Researcher: The target is a DUF4232 domain-containing protein from Amycolatopsis panacis.

Target sequence: MNPPRCEFSEMTLSYVLSTDPDPLQPSPSEGELARCDLRLTVTNPTSAPVYCTGISILLPVGPLGVQLATTGLGITGVAAPATWTVAAPQEDVLIIVPQDGAARFTENPHGNRETVTPALTVWLRQIRVNRRVGSADVIIRETVSATTHGPWTENSGTCEVTKFSARAATTS

Starting minibinder: MADFLAEFTRRFVGVVQGRRLSEREMREQARKAKKEVEEELRKDGIDTDRLRRQMDAIADEYIRFVKERRR

Modeller: All structures and binding effects here are computed predictions, not experimental measurements.

Researcher: Does L5F strengthen the binder's hold on the target?

Modeller: No, predicted binding gets weaker. Leu5, in the binder's first helix, rests against the target's Thr85, and the bulkier phenylalanine finds no additional partner. Elsewhere, the salt bridge from binder Arg69 to target Asp92 disappears, though the contacts don't show why. The starting design remains the template, the best design so far, on which the next step builds.

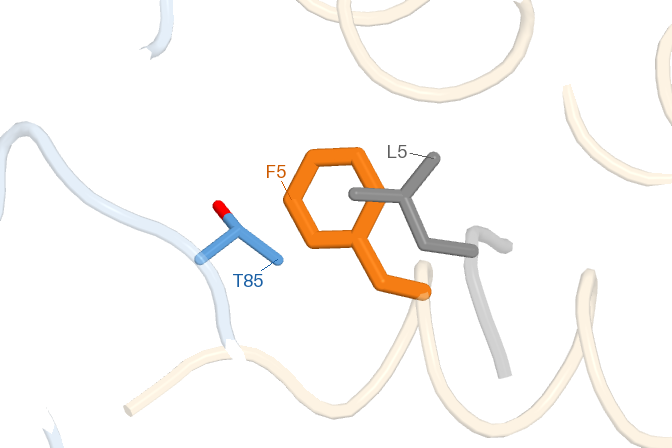
L5F beside target Thr85, with the old side chain in gray, the new one in orange and target residues in blue. Only one of the repeated predictions is pictured each time, with dashes for its possible hydrogen bonds; the text counts only contacts that most of the models share.

Researcher: Is binding enhanced by D60H?

Modeller: Yes, it is predicted to be enhanced. Asp60, in the binder's third helix, has no lasting contact, whereas histidine hydrogen bonds to the target's Glu154. Replacing a negative charge with a hydrogen bond donor plausibly suits that acidic neighbour. Binder Arg53 also settles against target Asp100, while binder Arg64 comes close to the similarly charged target Arg141. His60 joins the template.

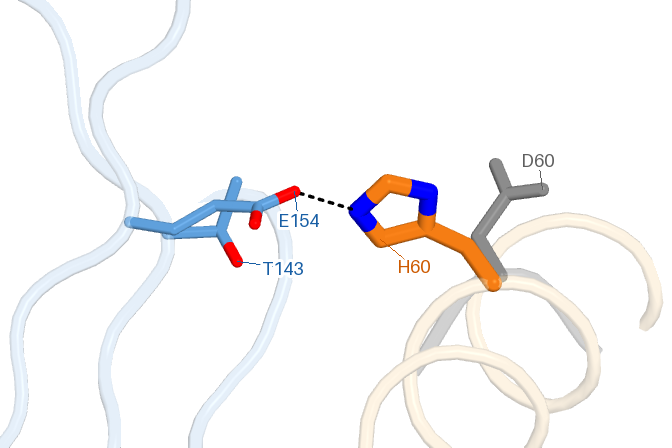
D60H with target Thr143 and Glu154.

Researcher: V13P+E61K+R64G+F65A: keep or toss?

Modeller: Toss; predicted binding worsens greatly, and no reliable bound arrangement emerges. In the template, Val13 touches the target's Pro89, Glu61 hydrogen bonds to its Thr143, Arg64 pairs with its Glu154, and Phe65 covers its Leu58 and Val93. The variant reverses one charge, strips away two large side chains and puts proline and glycine into helices, which both tend to destabilize. Any of these could contribute.

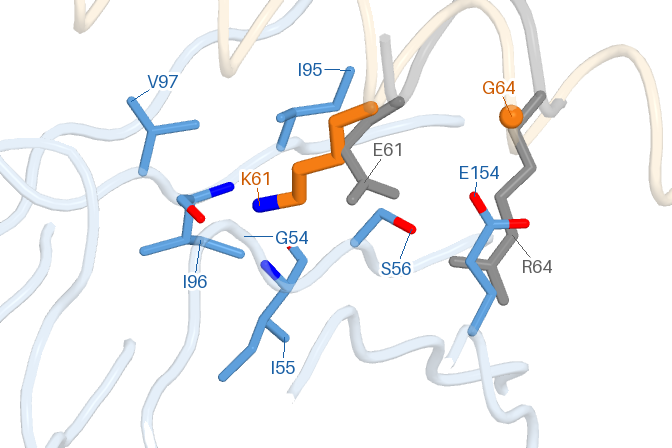
R64G and E61K, laid onto the template's pose, near target Gly54, Ser56, Ile95 and Glu154.

Researcher: True or false: R69L strengthens binding.

Modeller: False; modelled binding gets weaker. Arg69, late in the third helix, forms a salt bridge with Asp92 in a target loop. Leucine cannot pair with that charge and finds no stable contact instead. Binder Glu68 now touches target Arg141, and binder Arg53 leaves target Asp100. The lost bridge may contribute, but one substitution cannot establish that. Arg69 stays.

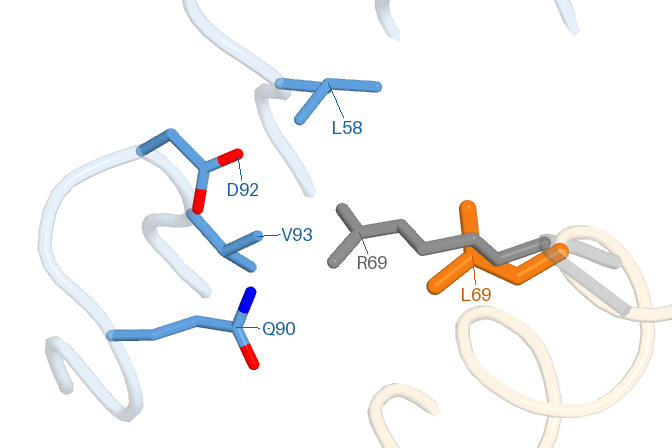
R69L with target Leu58, Gln90, Asp92 and Val93.

Researcher: Is Q17V bad news for binding?

Modeller: No, the prediction is about neutral. Gln17, in a binder loop, hydrogen bonds to the target's Gln90, while valine makes no persistent contact. Binder Arg53 again stops packing against target Asp100. Neither contact seems to count for much, and the template is unchanged.

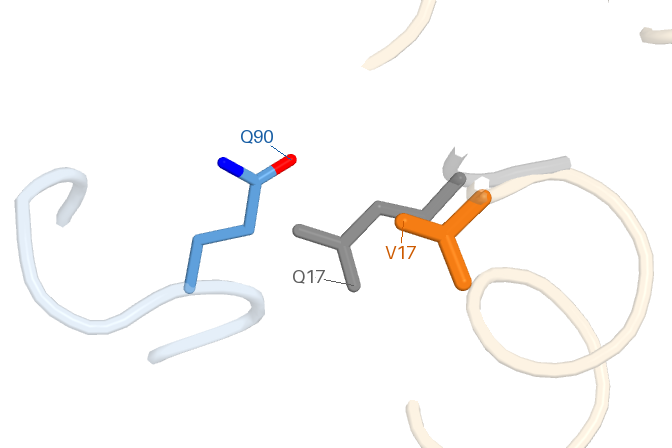
Q17V beside target Gln90.

Researcher: Does Q54E+E61Q+F65L+R69E strengthen binding?

Modeller: No, predicted binding gets much weaker, and the binder cannot be placed with confidence. All four positions lie in the third helix and contact the target in the template. Glu54 brings a negative charge near the target's acidic Asp100, and Glu69 brings one where Arg69 pairs with its Asp92. Repulsion is plausible, but the simultaneous changes at 61 and 65 leave the cause open. None is carried forward.

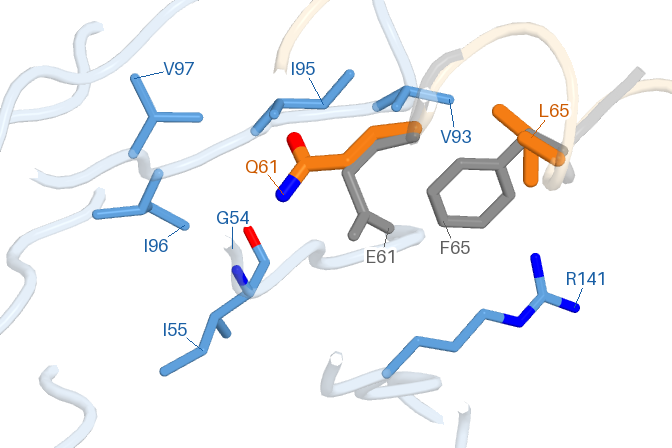
E61Q and F65L, laid onto the template's pose, near target Gly54, Val93, Ile95 and Arg141.

Researcher: Is binding enhanced by E61D?

Modeller: No, it is sharply diminished in the prediction, with no dependable bound structure. The binder's Glu61 lies against the target's Ile95 and hydrogen bonds to its Thr143, both in strands. Aspartate has the same charge but is one carbon shorter, which suggests that this position needs reach. Its poorer fit to helices could also matter. Glu61 stays.

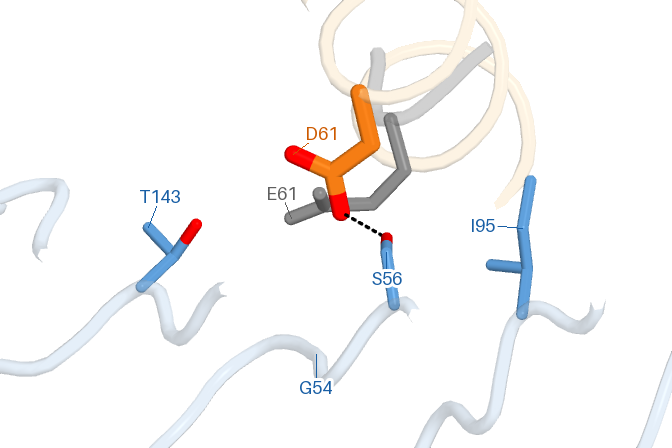
E61D with target Gly54, Ser56, Ile95 and Thr143.

Researcher: Q54N: keep or toss?

Modeller: Toss; computed binding worsens greatly. The binder's Gln54 hydrogen bonds to the target's Thr85 while lying along its Val97, Pro98 and Gln99. Asparagine retains only the Gln99 contact. The amide is the same, so the shorter chain probably cannot deliver it to Thr85 or cover the same surface. Binder Arg53 also loses its packing with target Asp100, and a new contact between binder Glu68 and target Arg141 does not compensate.

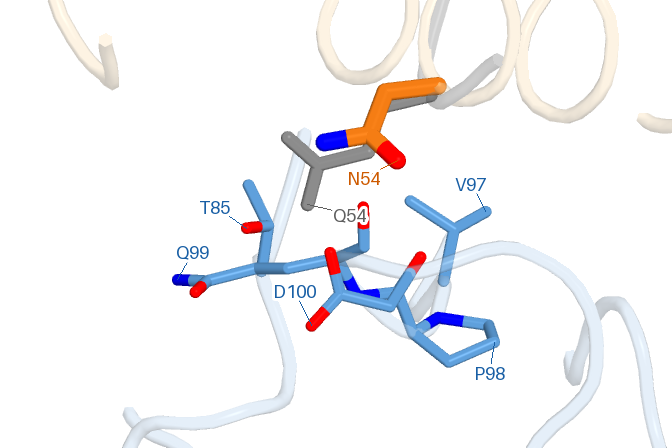
Q54N with target Thr85, Val97, Pro98, Gln99 and Asp100.

Researcher: True or false: A57N strengthens binding.

Modeller: True, predicted binding improves greatly. Ala57, in the third helix, touches only the target's Val97. Asparagine keeps that contact, adds packing against the target's Thr53, and hydrogen bonds to the backbone of both Thr53 and Gly101. A short amide seems well suited to backbone groups that a methyl cannot bond with. Binder Arg53 gives up its packing against target Asp100, apparently at little cost. Asn57 enters the template alongside His60.

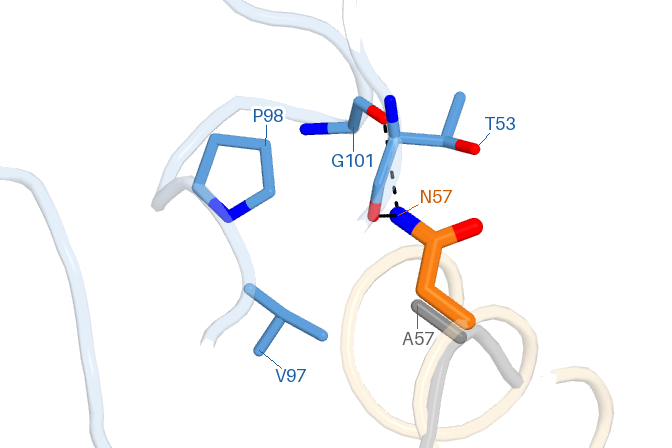
A57N with target Thr53, Val97, Pro98 and Gly101.

Researcher: Is T9F+R50Y+Q54L+R64W bad news for binding?

Modeller: Yes, modelled binding suffers. Phe9 adds the target's Ala87 to the Pro89 contact, and Trp64 spreads across its Arg141, Glu142, Glu154 and Asn155. However, the binder loses the salt bridges from position 50 to target Asp100 and from 64 to target Glu154, and Leu54 cannot hydrogen bond to target Thr85. Binder Arg53 gains a bridge to Asp100, but binder Glu68 loses one to Arg141 and binder Leu5 leaves Thr85. The extra packing may not repay the polar losses, though no substitution is isolated. The template stands.

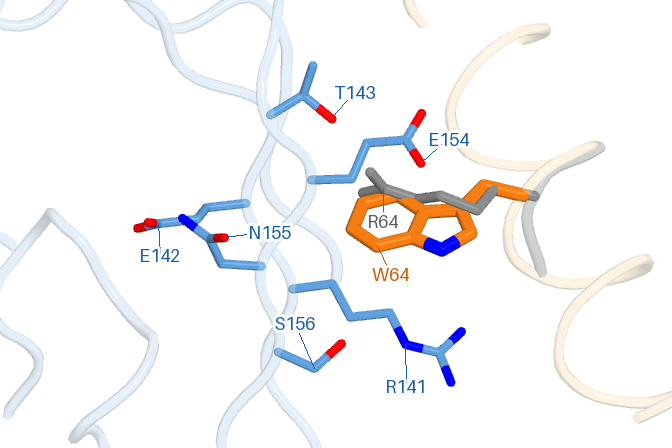
R64W with target Arg141, Glu142, Glu154 and Asn155.

Researcher: Does T9D+V13A+N57F+H60F strengthen binding?

Modeller: No, predicted binding gets far weaker, with no trustworthy docking arrangement. Phenylalanines at 57 and 60 cannot make the side-chain hydrogen bonds that Asn57 makes to the target backbone and His60 to target Glu154. Meanwhile, the two binder residues resting on target Pro89 become charged or smaller. Either pair of changes could be responsible, and all four are dropped.

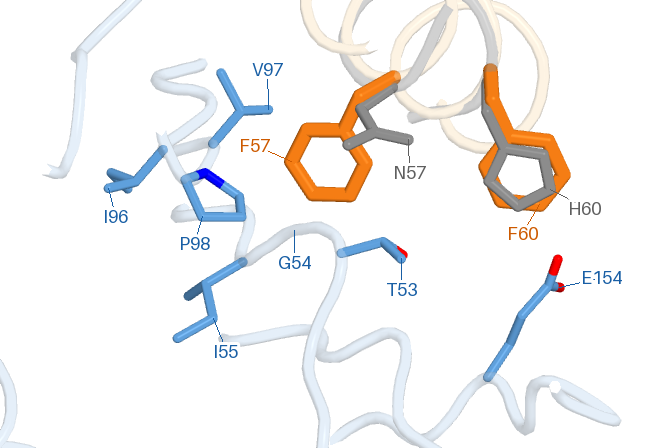
N57F and H60F, laid onto the template's pose, near target Thr53, Val97, Pro98 and Glu154.

Researcher: Is binding enhanced by R69M?

Modeller: No, it is essentially unaltered in the prediction. Like leucine earlier, methionine gives up the salt bridge to the target's Asp92 and holds no contact of its own. The bridge therefore looks dispensable in this template, and its loss alone is an unconvincing explanation for R69L. The side chains differ, as do the templates, and the contacts don't settle which matters. Arg69 remains.

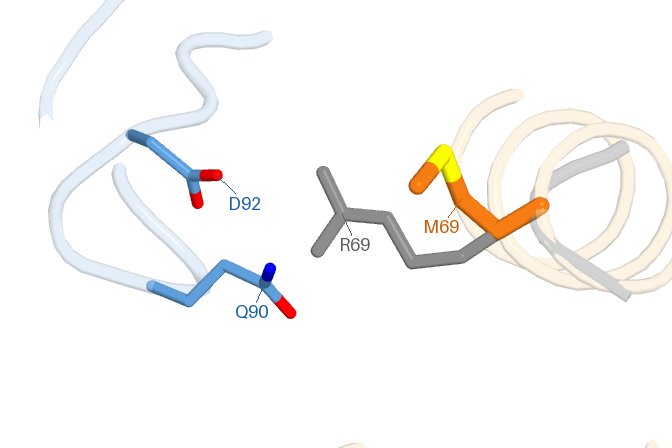
R69M with target Gln90 and Asp92.

Researcher: T9V+R50K+R64Q+F65I: keep or toss?

Modeller: Keep; predicted binding improves. Val9 still meets the target's Pro89, and Lys50 still meets its Gln99, though without the bridge to Asp100. Gln64 touches target Glu154 with no salt bridge, but it also removes a positive charge from beside target Arg141. Ile65 keeps the target's Leu58 and trades its Gln90 and Val93 for Arg141, while binder His60 adds packing against Glu154. Relief of charge repulsion could help, but the gain belongs to the four together, and all enter the template.

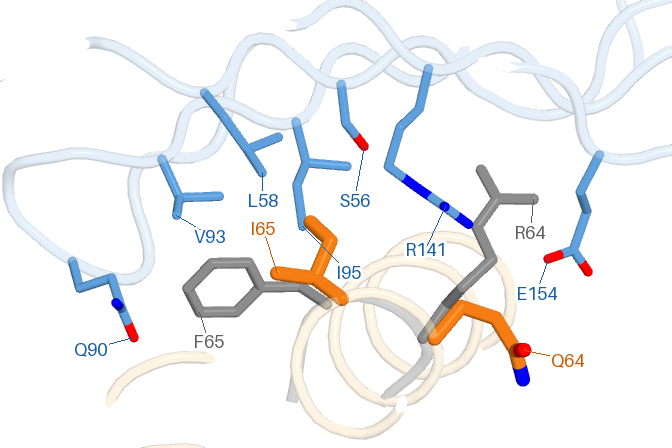
R64Q and F65I with target Leu58, Gln90, Val93, Arg141 and Glu154.

Researcher: True or false: V9F+R53Q+Y62F+I65F strengthens binding.

Modeller: False; computed binding gets much weaker. Without Tyr62's hydroxyl, Phe62 loses the hydrogen bond to the target's Gln90, leaves its Pro89 and only grazes its Ile95. Phe9 adds target Ala87, Phe65 swaps target Arg141 for Asp92 and Val93, and Gln53 shifts a backbone hydrogen bond from target Asp100 to Gly101. Binder Val13 also loses Pro89, and binder Glu61 loses its bond to target Ser56. A disturbed fit around the Pro89 loop is a reasonable guess, without a single culprit. The template is unchanged.

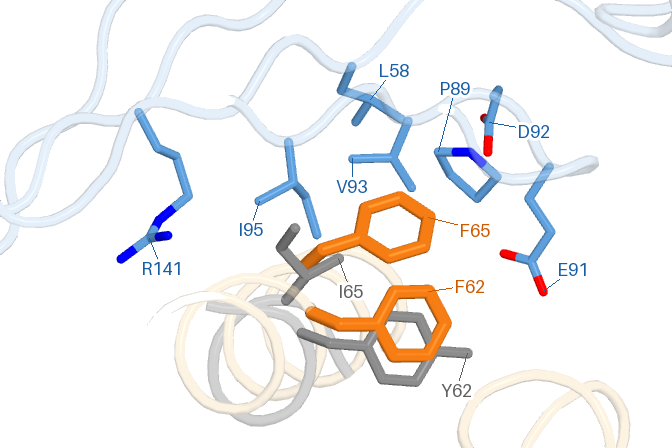
I65F and Y62F with target Leu58, Pro89, Asp92, Val93, Ile95 and Arg141.

Researcher: Is V13Y+Q17V+H60N+Y62S bad news for binding?

Modeller: Yes, binding is expected to suffer. Asn60 loses histidine's hold on the target's Glu154, and little Ser62 loses tyrosine's contacts with its Pro89 and Gln90. Tyr13 reaches both of those loop residues and binder Arg69 gains a hydrogen bond to Gln90, while position 17 only brushes it either way. The losses at 60 and 62 probably outweigh the gains, although they are not separated here. The variant is set aside.

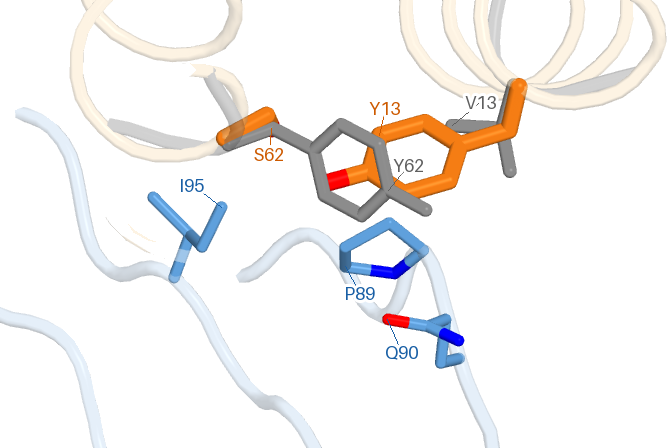
Y62S and V13Y with target Pro89, Gln90 and Ile95.

Researcher: Does E61H strengthen binding?

Modeller: No, predicted binding stays about the same. Histidine preserves Glu61's packing against the target's Gly54 and Ile95 and its hydrogen bonds to Ser56 and Thr143. It adds a bond to the Gly54 backbone and contact with Ile55, while binder Gln64 loses target Glu154. Taken with E61D, this suggests that reach and hydrogen bonding matter more here than negative charge. The template keeps Glu61.

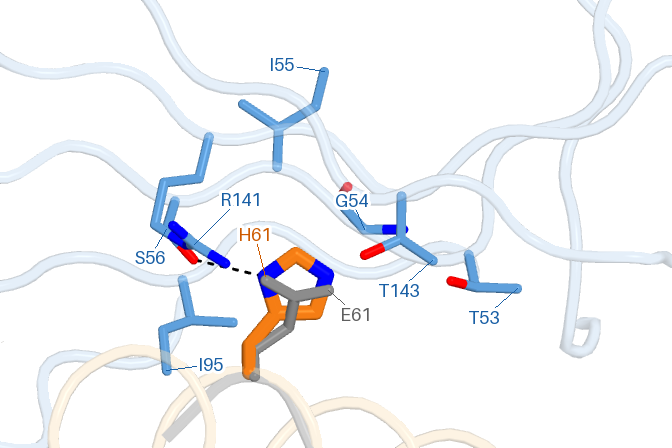
E61H with target Gly54, Ile55, Ser56, Ile95 and Thr143.

Researcher: Which design is best overall?

Modeller: The one carrying T9V+R50K+A57N+D60H+R64Q+F65I. It has a confidently modelled interface and is predicted to bind far better than the starting design.

Final sequence: MADFLAEFVRRFVGVVQGRRLSEREMREQARKAKKEVEEELRKDGIDTDKLRRQMDNIAHEYIQIVKERRR

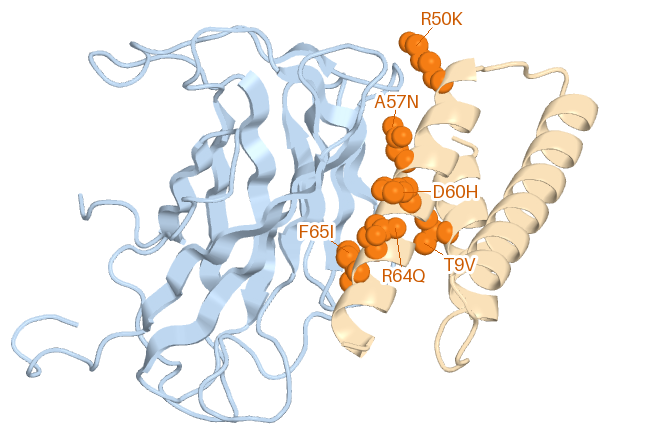
The final complex, with the target in pale blue, the binder in pale orange and side chains that differ from the start as orange spheres.

Researcher: What does this target want from a binder?

Modeller: The predictions favor a third helix that lays well-sized polar side chains across the target's strands. The clearest cases are glutamine at binder position 54 for target Thr85, asparagine at 57 for the backbone of Thr53 and Gly101, histidine at 60 for Glu154, and glutamate or histidine at 61 for Ser56 and Thr143.

Around them, the best model uses binder Leu5, Val9, Val13, Ile58 and Ile65 for nonpolar packing against the target's Thr85, Pro89, Ala87, Ile95, Val97 and Leu58. Tyrosine at 62 and neutral glutamine at 64 also look suitable, though the evidence comes only from combined substitutions. The binder's contacts from 17 and 69 appear more dispensable.

The predictions argue against shortening the side chain at 54 or 61, placing leucine at 69 or phenylalanine at 5, and trading several hydrogen bonding groups for bulky nonpolar ones.